Side-chain changes in a minibinder for an Oscillospiraceae N-acetyltransferase

A tyrosine offers a binder both a broad ring to pack against and a hydroxyl for hydrogen bonding. Two lie among the charged and aliphatic residues of a helical site on an N-acetyltransferase from Oscillospiraceae, which a 73-residue minibinder faces with two helices of its own. Every structure here is computed, and every outcome is inferred from those structures without measurement.

Target sequence: MQIREYQPQDLEKTAALWLTSTIKAHPFIPEEYWLRAYREVYHRWLPGAVTLLADVDGEIEGFLSFTAPGEIGALFAGPSCQGKGHGTALLNAAKERFAHLKLSVYAENTRAVGFYEKNGFSLQEERIDEATDQREFVMSWHR

Starting binder: SKEKVKKFYELMKRVARAFLDALGNAGSPEKRERLKKEFLFILFEFAKERGLSEEEIEEVRELMEEFFRENGF

Folding the sequences together gives this model.
């Protein structure tokens, strides 16, 4: 596994991985919500982010995207790669880049919340995501 | 053009595969039909943004209907 920088030619594979991963991670949100978001992710969100990829022999098996310096907007490991350390490797690369990290995660995504806590993140705030009417945790990490 | 249709179809097929993989064995036939219709609506809006003509969009629609049939939708 290699952590590498996203390039424009990675767009289609990364957006596809995002769609599969986000639907599976969020069974408490209707699948069509994410499908409706695909065009914005493809046209604006992914191209506008700074993304690190977990590359295994030419396959994108995970990614981490920053929407601003130190602000993580997405972190997903591929469906077949759970427990193989791809999420941790991506997060460690983010920690090498910034002394402070911040993210939001749905409270109902208990697996992701547990993952961030195990990796040194602390709850800072709770809020309601208006788009989905779901509770979110804002979590942060400091070097 | 025929190449534009082929390239867009390959893109949409990748998106559809990702969506179907995430759904697994979707629930009722009614839910499956609703989700397919939602996918096709979004696909056609995407096609318009990419500059496909109405004739090209219809060609992609036919290809996507066949793709869904081959995958149990």
């Amino acid at each position: 596994m290699q952590i590498r920088e996203y390039q424009p030619q990675d767009l289609e594979k990364t957006a596809a991985l995002w769609l599969t991963s986000t639907i599976k991670a969020h069974p408490f949100i209707p699948e069509e919500y994410w499908l409706r978001a695909y065009r914005e992710v493809y046209h604006r969100w992914l191209p506008g982010a700074v993304t690190l990829l977990a590359d295994v022999d030419g396959e994108i098996e995970g990614f981490l995207s920053f929407t601003a310096p130190g602000e993580i907007g997405a972190l997903f490991a591929g469906p077949s790669c759970q427990g193989k350390g791809h999420g941790t490797a991506l997060l460690n690369a983010a920690k090498e880049r910034f002394a402070h990290l911040k993210l939001s995660v749905y409270a109902e995504n208990t697996r992701a919340v547990g993952f961030y806590e195990k990796n040194g993140f602390s709850l800072q705030e709770e809020r309601i995501d208006e788009a989905t009417d779901q509770r979110e945790f804002v979590m942060s990490w400091h070097r | 053009s025929k190449e534009k249709v082929k390239k867009f179809y390959e893109l949409m097929k990748r998106v559809a595969r990702a969506f179907l993989d995430a759904l697994g064995n979707a629930g009722s036939p009614e839910k499956r039909e609703r989700l397919k219709k939602e996918f096709l609506f979004i696909l056609f809006e995407f096609a318009k943004e990419r500059g496909l003509s109405e004739e090209e969009i219809e060609e992609v629609r036919e290809l996507m209907e066949e793709f869904f049939r081959e995958n149990g939708f």

All mutations are in the binder. Each step modifies the reference, the best design so far, and is compared with it.

Step 1. The mutations p.Asp21Gly and p.Lys31Ile alter a helix 1 aspartate that grazes target Thr20 and Lys24, and a helix 2 lysine that forms a salt bridge with target Glu31. Predicted binding is greatly reduced, and the starting design remains the reference. The variant has no reliable placement on the target. Glycine may loosen the helix and isoleucine cannot pair with a charge, but their effects are not separated.

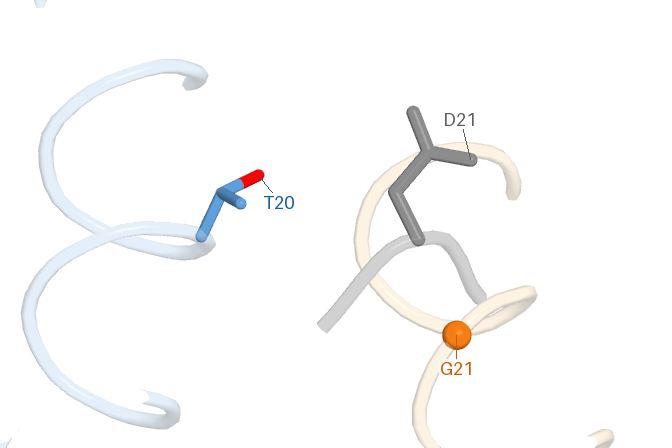
The p.Asp21Gly variant is laid onto the earlier pose near target Thr20, with the old side chain gray, the new one orange and target residues blue. Only one of the repeated predictions is pictured each time, with dashes for its possible hydrogen bonds; the discussion ignores those that don't recur across predictions.

Step 2. On its own, p.Ala22Gly removes a helix 1 methyl group that rests against target Thr20 and Ile23. The variant ranks far lower and is discarded. Its binding mode is uncertain, suggesting that this version of the binder needs alanine's packing or its tendency to form a helix.

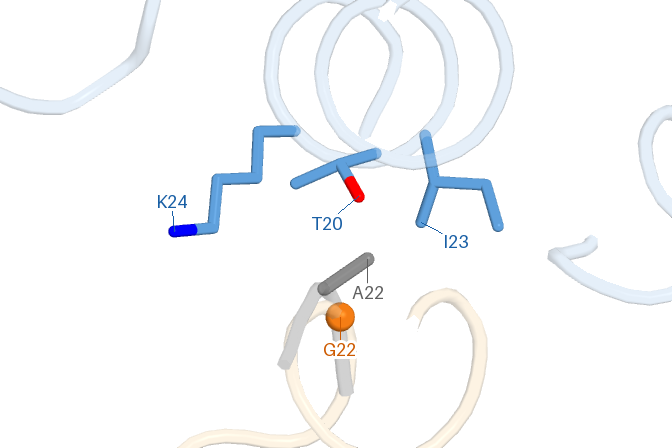
The p.Ala22Gly variant is overlaid on the earlier pose beside target Thr20, Ile23 and Lys24.

Step 3. In helix 2, p.Lys31Pro replaces the partner of target Glu31, while p.Arg50His replaces an arginine hydrogen-bonded to target Tyr42. Predicted affinity increases, and this design becomes the reference. Pro31 has no persistent target contact, whereas His50 packs against target Tyr42. Contact between the rings may contribute, although neither mutation is tested alone. The lost salt bridge appears dispensable here.

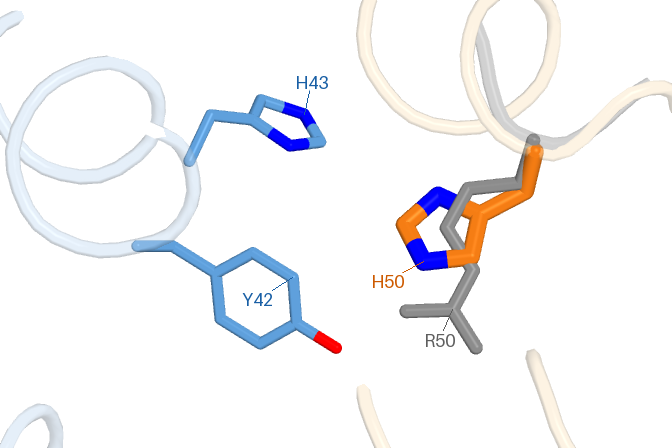
The p.Arg50His mutation is shown with target Tyr42 and His43.

Step 4. Next, p.Ala22Leu enlarges the residue against target Thr20 and Ile23, and p.Phe46Lys removes a helix 2 ring touching target Tyr38, Arg39, Tyr42 and His43. The modelled interface deteriorates sharply, so the reference stands. No dependable pose emerges. Leucine may crowd its neighbors, or lysine may be repelled by target Arg39.

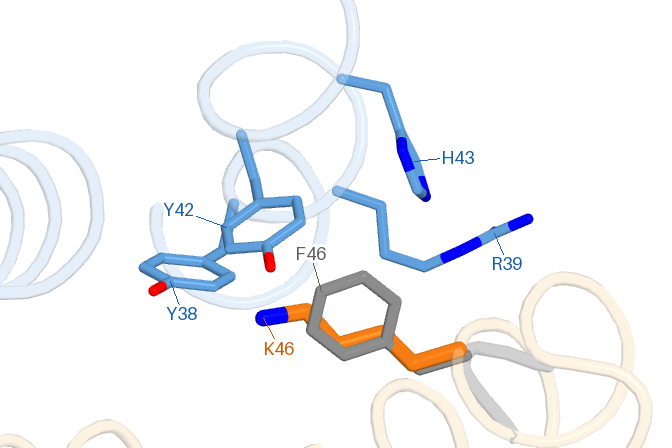
The p.Phe46Lys variant is superposed on the earlier pose among target Tyr38, Arg39, Tyr42 and His43.

Step 5. The mutation p.Val15Phe enlarges a helix 1 contact with target Tyr38. It accompanies p.Glu38Pro, at a helix 2 glutamate that touches target Glu32 and pairs with target Arg36. Together they are expected to reduce affinity greatly, and both are dropped. The complex cannot be placed with confidence. Proline lacks a helical hydrogen bond donor and removes the charge, while the added ring may be too bulky.

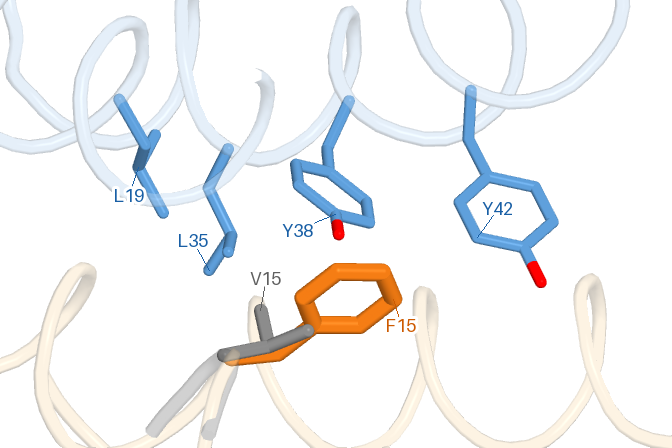
The p.Val15Phe variant is laid onto the earlier pose near target Leu19, Leu35, Tyr38 and Tyr42.

Step 6. Two hydrophobic contacts change: p.Leu11Met in helix 1, against target Glu12 and Tyr42, and p.Phe39Tyr in helix 2, against target Leu35. This pair ranks far lower and is not kept. The pose is unresolved. A flexible methionine or a poorly accommodated hydroxyl could be responsible.

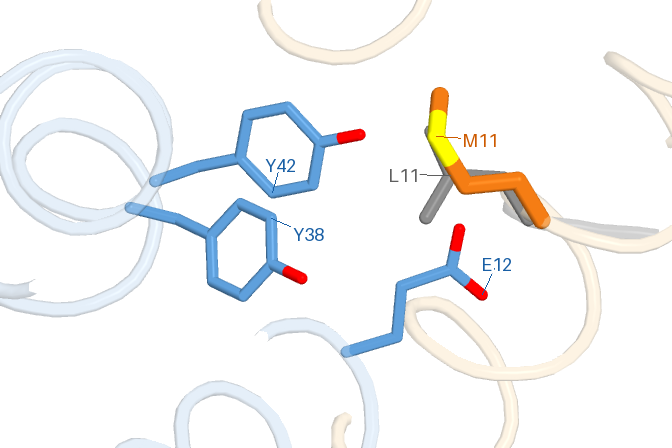
The p.Leu11Met variant is overlaid on the earlier pose with target Glu12, Tyr38 and Tyr42.

Step 7. The single mutation p.Glu38Leu removes the carboxylate beside target Glu32 and Arg36. Predicted affinity decreases steeply, leaving the reference in place. Leu38 packs against target Leu35, and the binder shifts. Its Phe19 gains target Tyr38, but its Leu11 loses target Glu12, and its Arg14 and Ala18 lose target Ala16. The salt bridge to target Arg36 probably helps hold the binder in register.

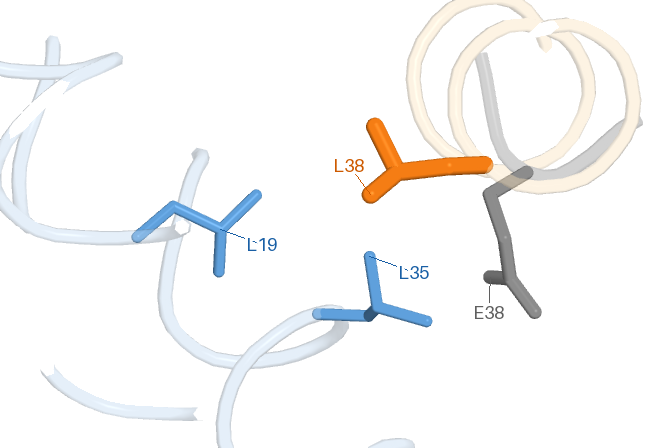
The p.Glu38Leu mutation appears near target Leu19 and Leu35, with the old binder laid onto the new pose.

Step 8. Two rings are replaced: p.Phe19His in helix 1, against target Ile23, Glu31 and Leu35, and p.Phe46Ala, against target Tyr38, Arg39, Tyr42 and His43. Predicted binding is severely reduced, and neither is retained. No convincing pose is found. Histidine may be too polar for the aliphatic patch, and alanine too short to reach the tyrosines.

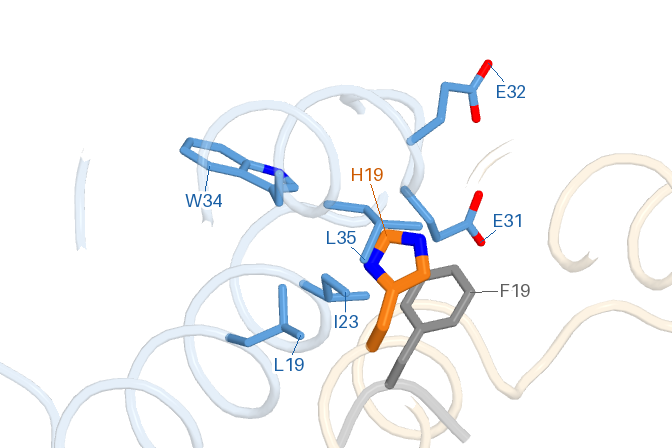
The p.Phe19His variant is superposed on the earlier pose near target Leu19, Ile23, Glu31, Leu35 and their neighbors.

Step 9. Alone, p.Phe19Leu puts a smaller hydrophobic residue where the ring meets target Ile23, Glu31 and Leu35. The modelled interface improves, giving a new reference. Binder Leu19 packs against target Leu19 and Leu35. In helix 2, Arg34, Leu35 and Glu38 gain packing with target Glu32, Glu31 and Leu35, respectively, although Phe39 loses target Leu35. The smaller side chain may let this helix settle more closely.

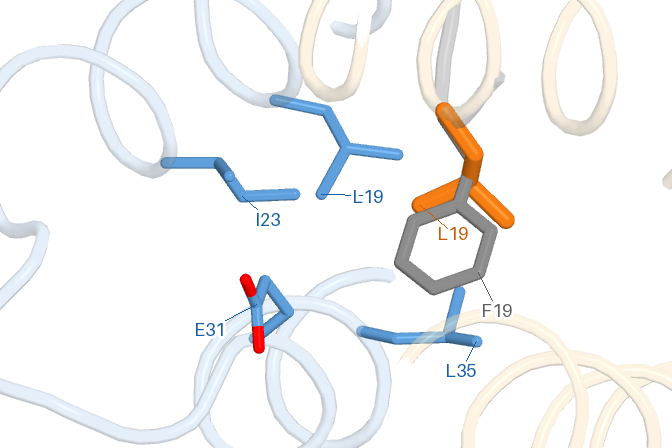
The p.Phe19Leu mutation is shown with target Leu19, Ile23, Glu31 and Leu35.

Step 10. The mutation p.Ala18Trp alters a helix 1 residue that touches target Ala16 and Leu19 and hydrogen-bonds through its backbone to target Thr20. With it, p.Glu45Asp shortens a helix 2 contact with target Arg39. The design ranks far lower and is set aside. It has no well-defined pose. Tryptophan plausibly cannot fit where the backbone approaches so closely, though aspartate may also contribute.

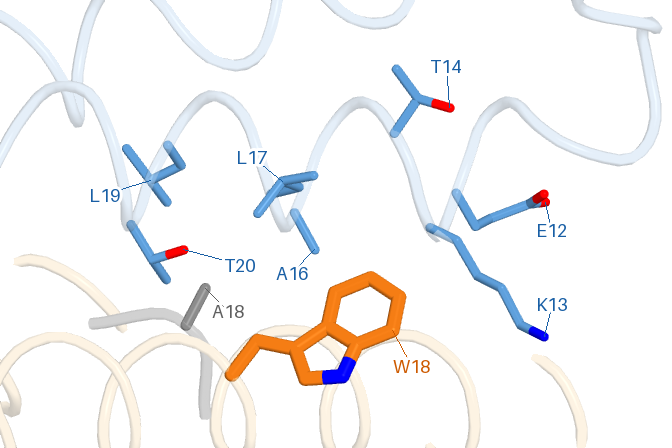
The p.Ala18Trp mutation is shown beside target Ala16, Leu19, Thr20 and nearby residues.

Step 11. In helix 2, p.Phe46Met replaces the ring against target Tyr38, Arg39, Tyr42 and His43, and p.Glu49Asp shortens an acid that pairs with target Arg39 and hydrogen-bonds to target His43. The combination is expected to enhance affinity and becomes the reference. Met46 keeps all the ring's partners except His43, while Asp49 preserves both polar interactions. Flexible hydrophobic packing beside a shorter acid may fit better, but the credit cannot be divided.

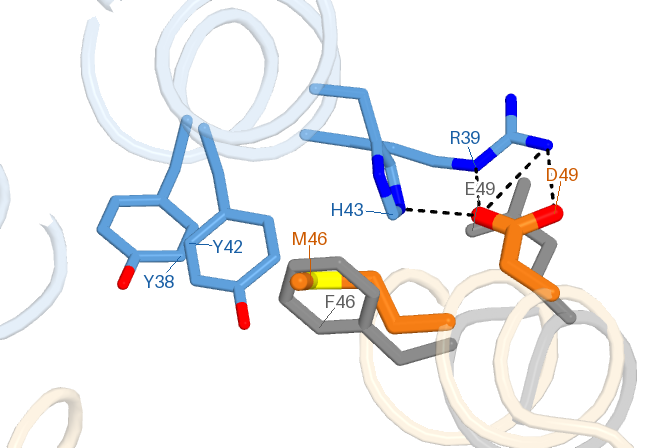
The mutations p.Phe46Met and p.Glu49Asp face target Tyr38, Arg39, Tyr42 and His43.

Step 12. With p.Asp21Leu, the acid that skims target Thr20 and Lys24 becomes hydrophobic. Predicted binding is essentially unchanged, and the reference keeps aspartate. Leu21 packs against target Thr20 and Pro79, but these apparently peripheral contacts bring no net benefit.

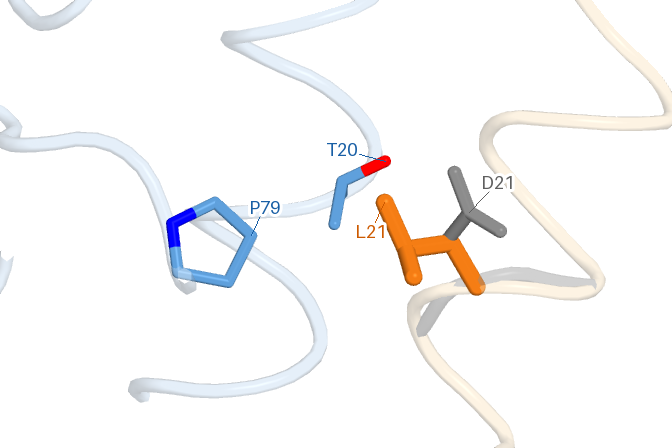
The p.Asp21Leu mutation is shown with target Thr20 and Pro79.

Step 13. The mutation p.Arg14Tyr replaces a helix 1 arginine that lies along target Glu12, Lys13 and Ala16 and pairs with Glu12. Alongside it, p.Glu38Asp shortens the acid touching target Glu32, Leu35 and Arg36. Predicted affinity decreases, and the pair is rejected. Tyr14 keeps the packing without the salt bridge. Asp38 still pairs with target Arg36, but loses target Leu35 and brings its charge near target Glu32. Binder His50 also loses target Tyr42. Poorer charge matching at either position could explain the decline.

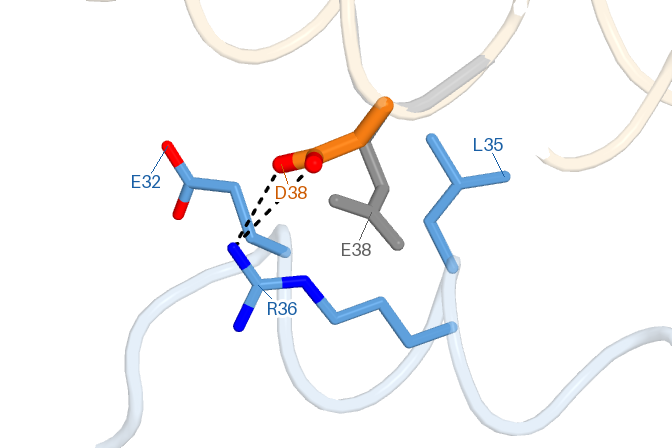
The p.Glu38Asp mutation is shown among target Glu32, Leu35 and Arg36.

Step 14. Helix 1 receives p.Leu11Phe, against target Glu12 and Tyr42, and p.Ala22Gly, against target Thr20 and Ile23. Helix 2 receives p.Pro31Lys, at a position without stable contact, and p.Ile42Leu, against target Leu35 and Tyr38. The variant ranks higher, and all four enter the reference. Phe11 keeps the same partners, Lys31 restores the salt bridge to target Glu31, and Leu42 adds target Arg39. Gly22 only brushes the target. Binder Arg14 loses its salt bridge, and binder Glu38 and Met46 lose target Leu35 and Tyr38, respectively. The gains may outweigh these losses, but no mutation is isolated. Glycine's failure in step 2 suggests that its cost depends on the surrounding sequence.

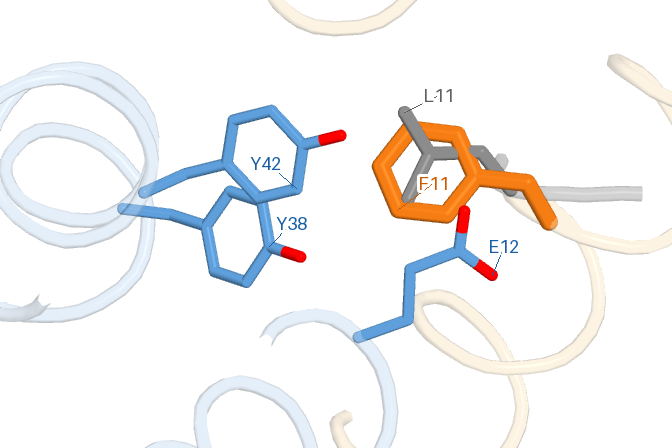
The p.Leu11Phe mutation is shown with target Glu12, Tyr38 and Tyr42.

Step 15. Here p.Asp21Lys reverses the charge near target Thr20 and Lys24, and p.Met46Asn replaces the methionine against target Arg39 and Tyr42. The modelled interface deteriorates greatly, so the reference is retained. Lys21 touches target Thr20, and Asn46 trades its packing for a hydrogen bond to target His43. Binder Arg14 and Glu38 regain the interactions just lost, but Arg14 leaves target Lys13 and His50 leaves target Tyr42. Lost hydrophobic cover at position 46 is a likely cause, consistent with steps 4 and 8, though each includes another mutation.

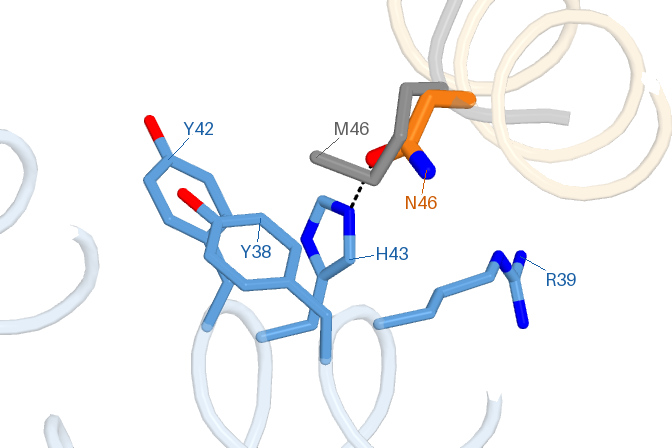
The p.Met46Asn mutation is shown beside target Tyr38, Arg39, Tyr42 and His43.

Step 16. In helix 1, p.Val15Met lengthens the residue against target Tyr38, and p.Leu23Arg replaces a leucine against target Glu31. Predicted binding is much reduced, and neither is adopted. Met15 adds target Leu19 and Met46 regains target Tyr38, but Arg23 scarcely reaches target Glu31. Binder Ala18, Phe39 and Leu42 lose target Leu19, Leu35 and Arg39, respectively. Extra bulk at position 15 may disturb neighboring packing, as it may in step 5, although arginine could share responsibility.

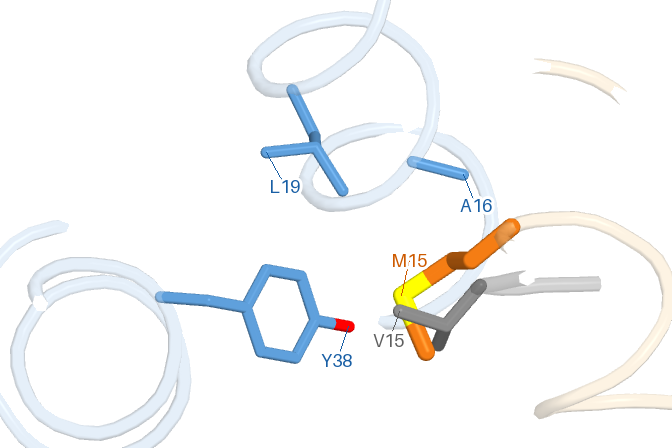
The p.Val15Met mutation is shown with target Ala16, Leu19 and Tyr38.

The best design is that of step 14, which ranks far higher than the start and has a confidently predicted interface. It carries p.Leu11Phe, p.Phe19Leu, p.Ala22Gly, p.Ile42Leu, p.Phe46Met, p.Glu49Asp and p.Arg50His.

Final binder: SKEKVKKFYEFMKRVARALLDGLGNAGSPEKRERLKKEFLFLLFEMAKDHGLSEEEIEEVRELMEEFFRENGF

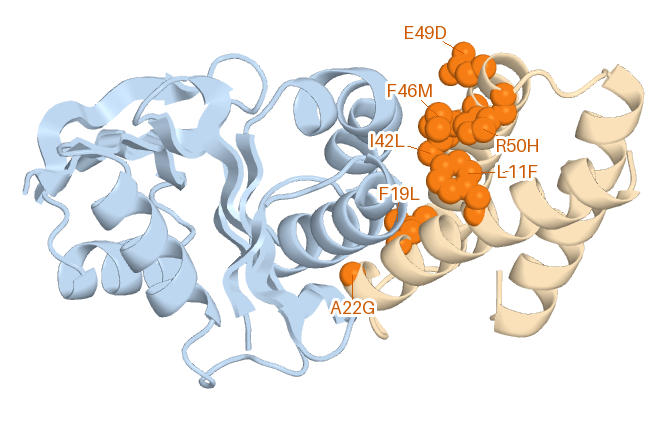
The final complex shows the target in pale blue and the binder in pale orange, with side chains that differ from the start as orange spheres.

For this target, the predictions favor closely fitted hydrophobic packing bordered by complementary charges. Binder Phe11, Met46 and His50 surround target Tyr42, while binder Val15, Phe39 and Leu42 cover target Tyr38 and Leu35. Small Ala18 lets the backbone reach target Thr20. Leucine is preferred to phenylalanine at binder position 19, even though it shows no firm target contact in the final model. Binder Lys31, Arg34, Glu38 and Asp49 pair with target Glu31, Glu32, Arg36 and Arg39, respectively.

The predictions argue most directly against replacing binder Glu38 with a hydrophobic residue, and against glycine at position 22 without accompanying changes. Evidence from paired mutations also discourages bulk at binder positions 15 and 18, a polar residue at 19, and a polar or very small residue at 46.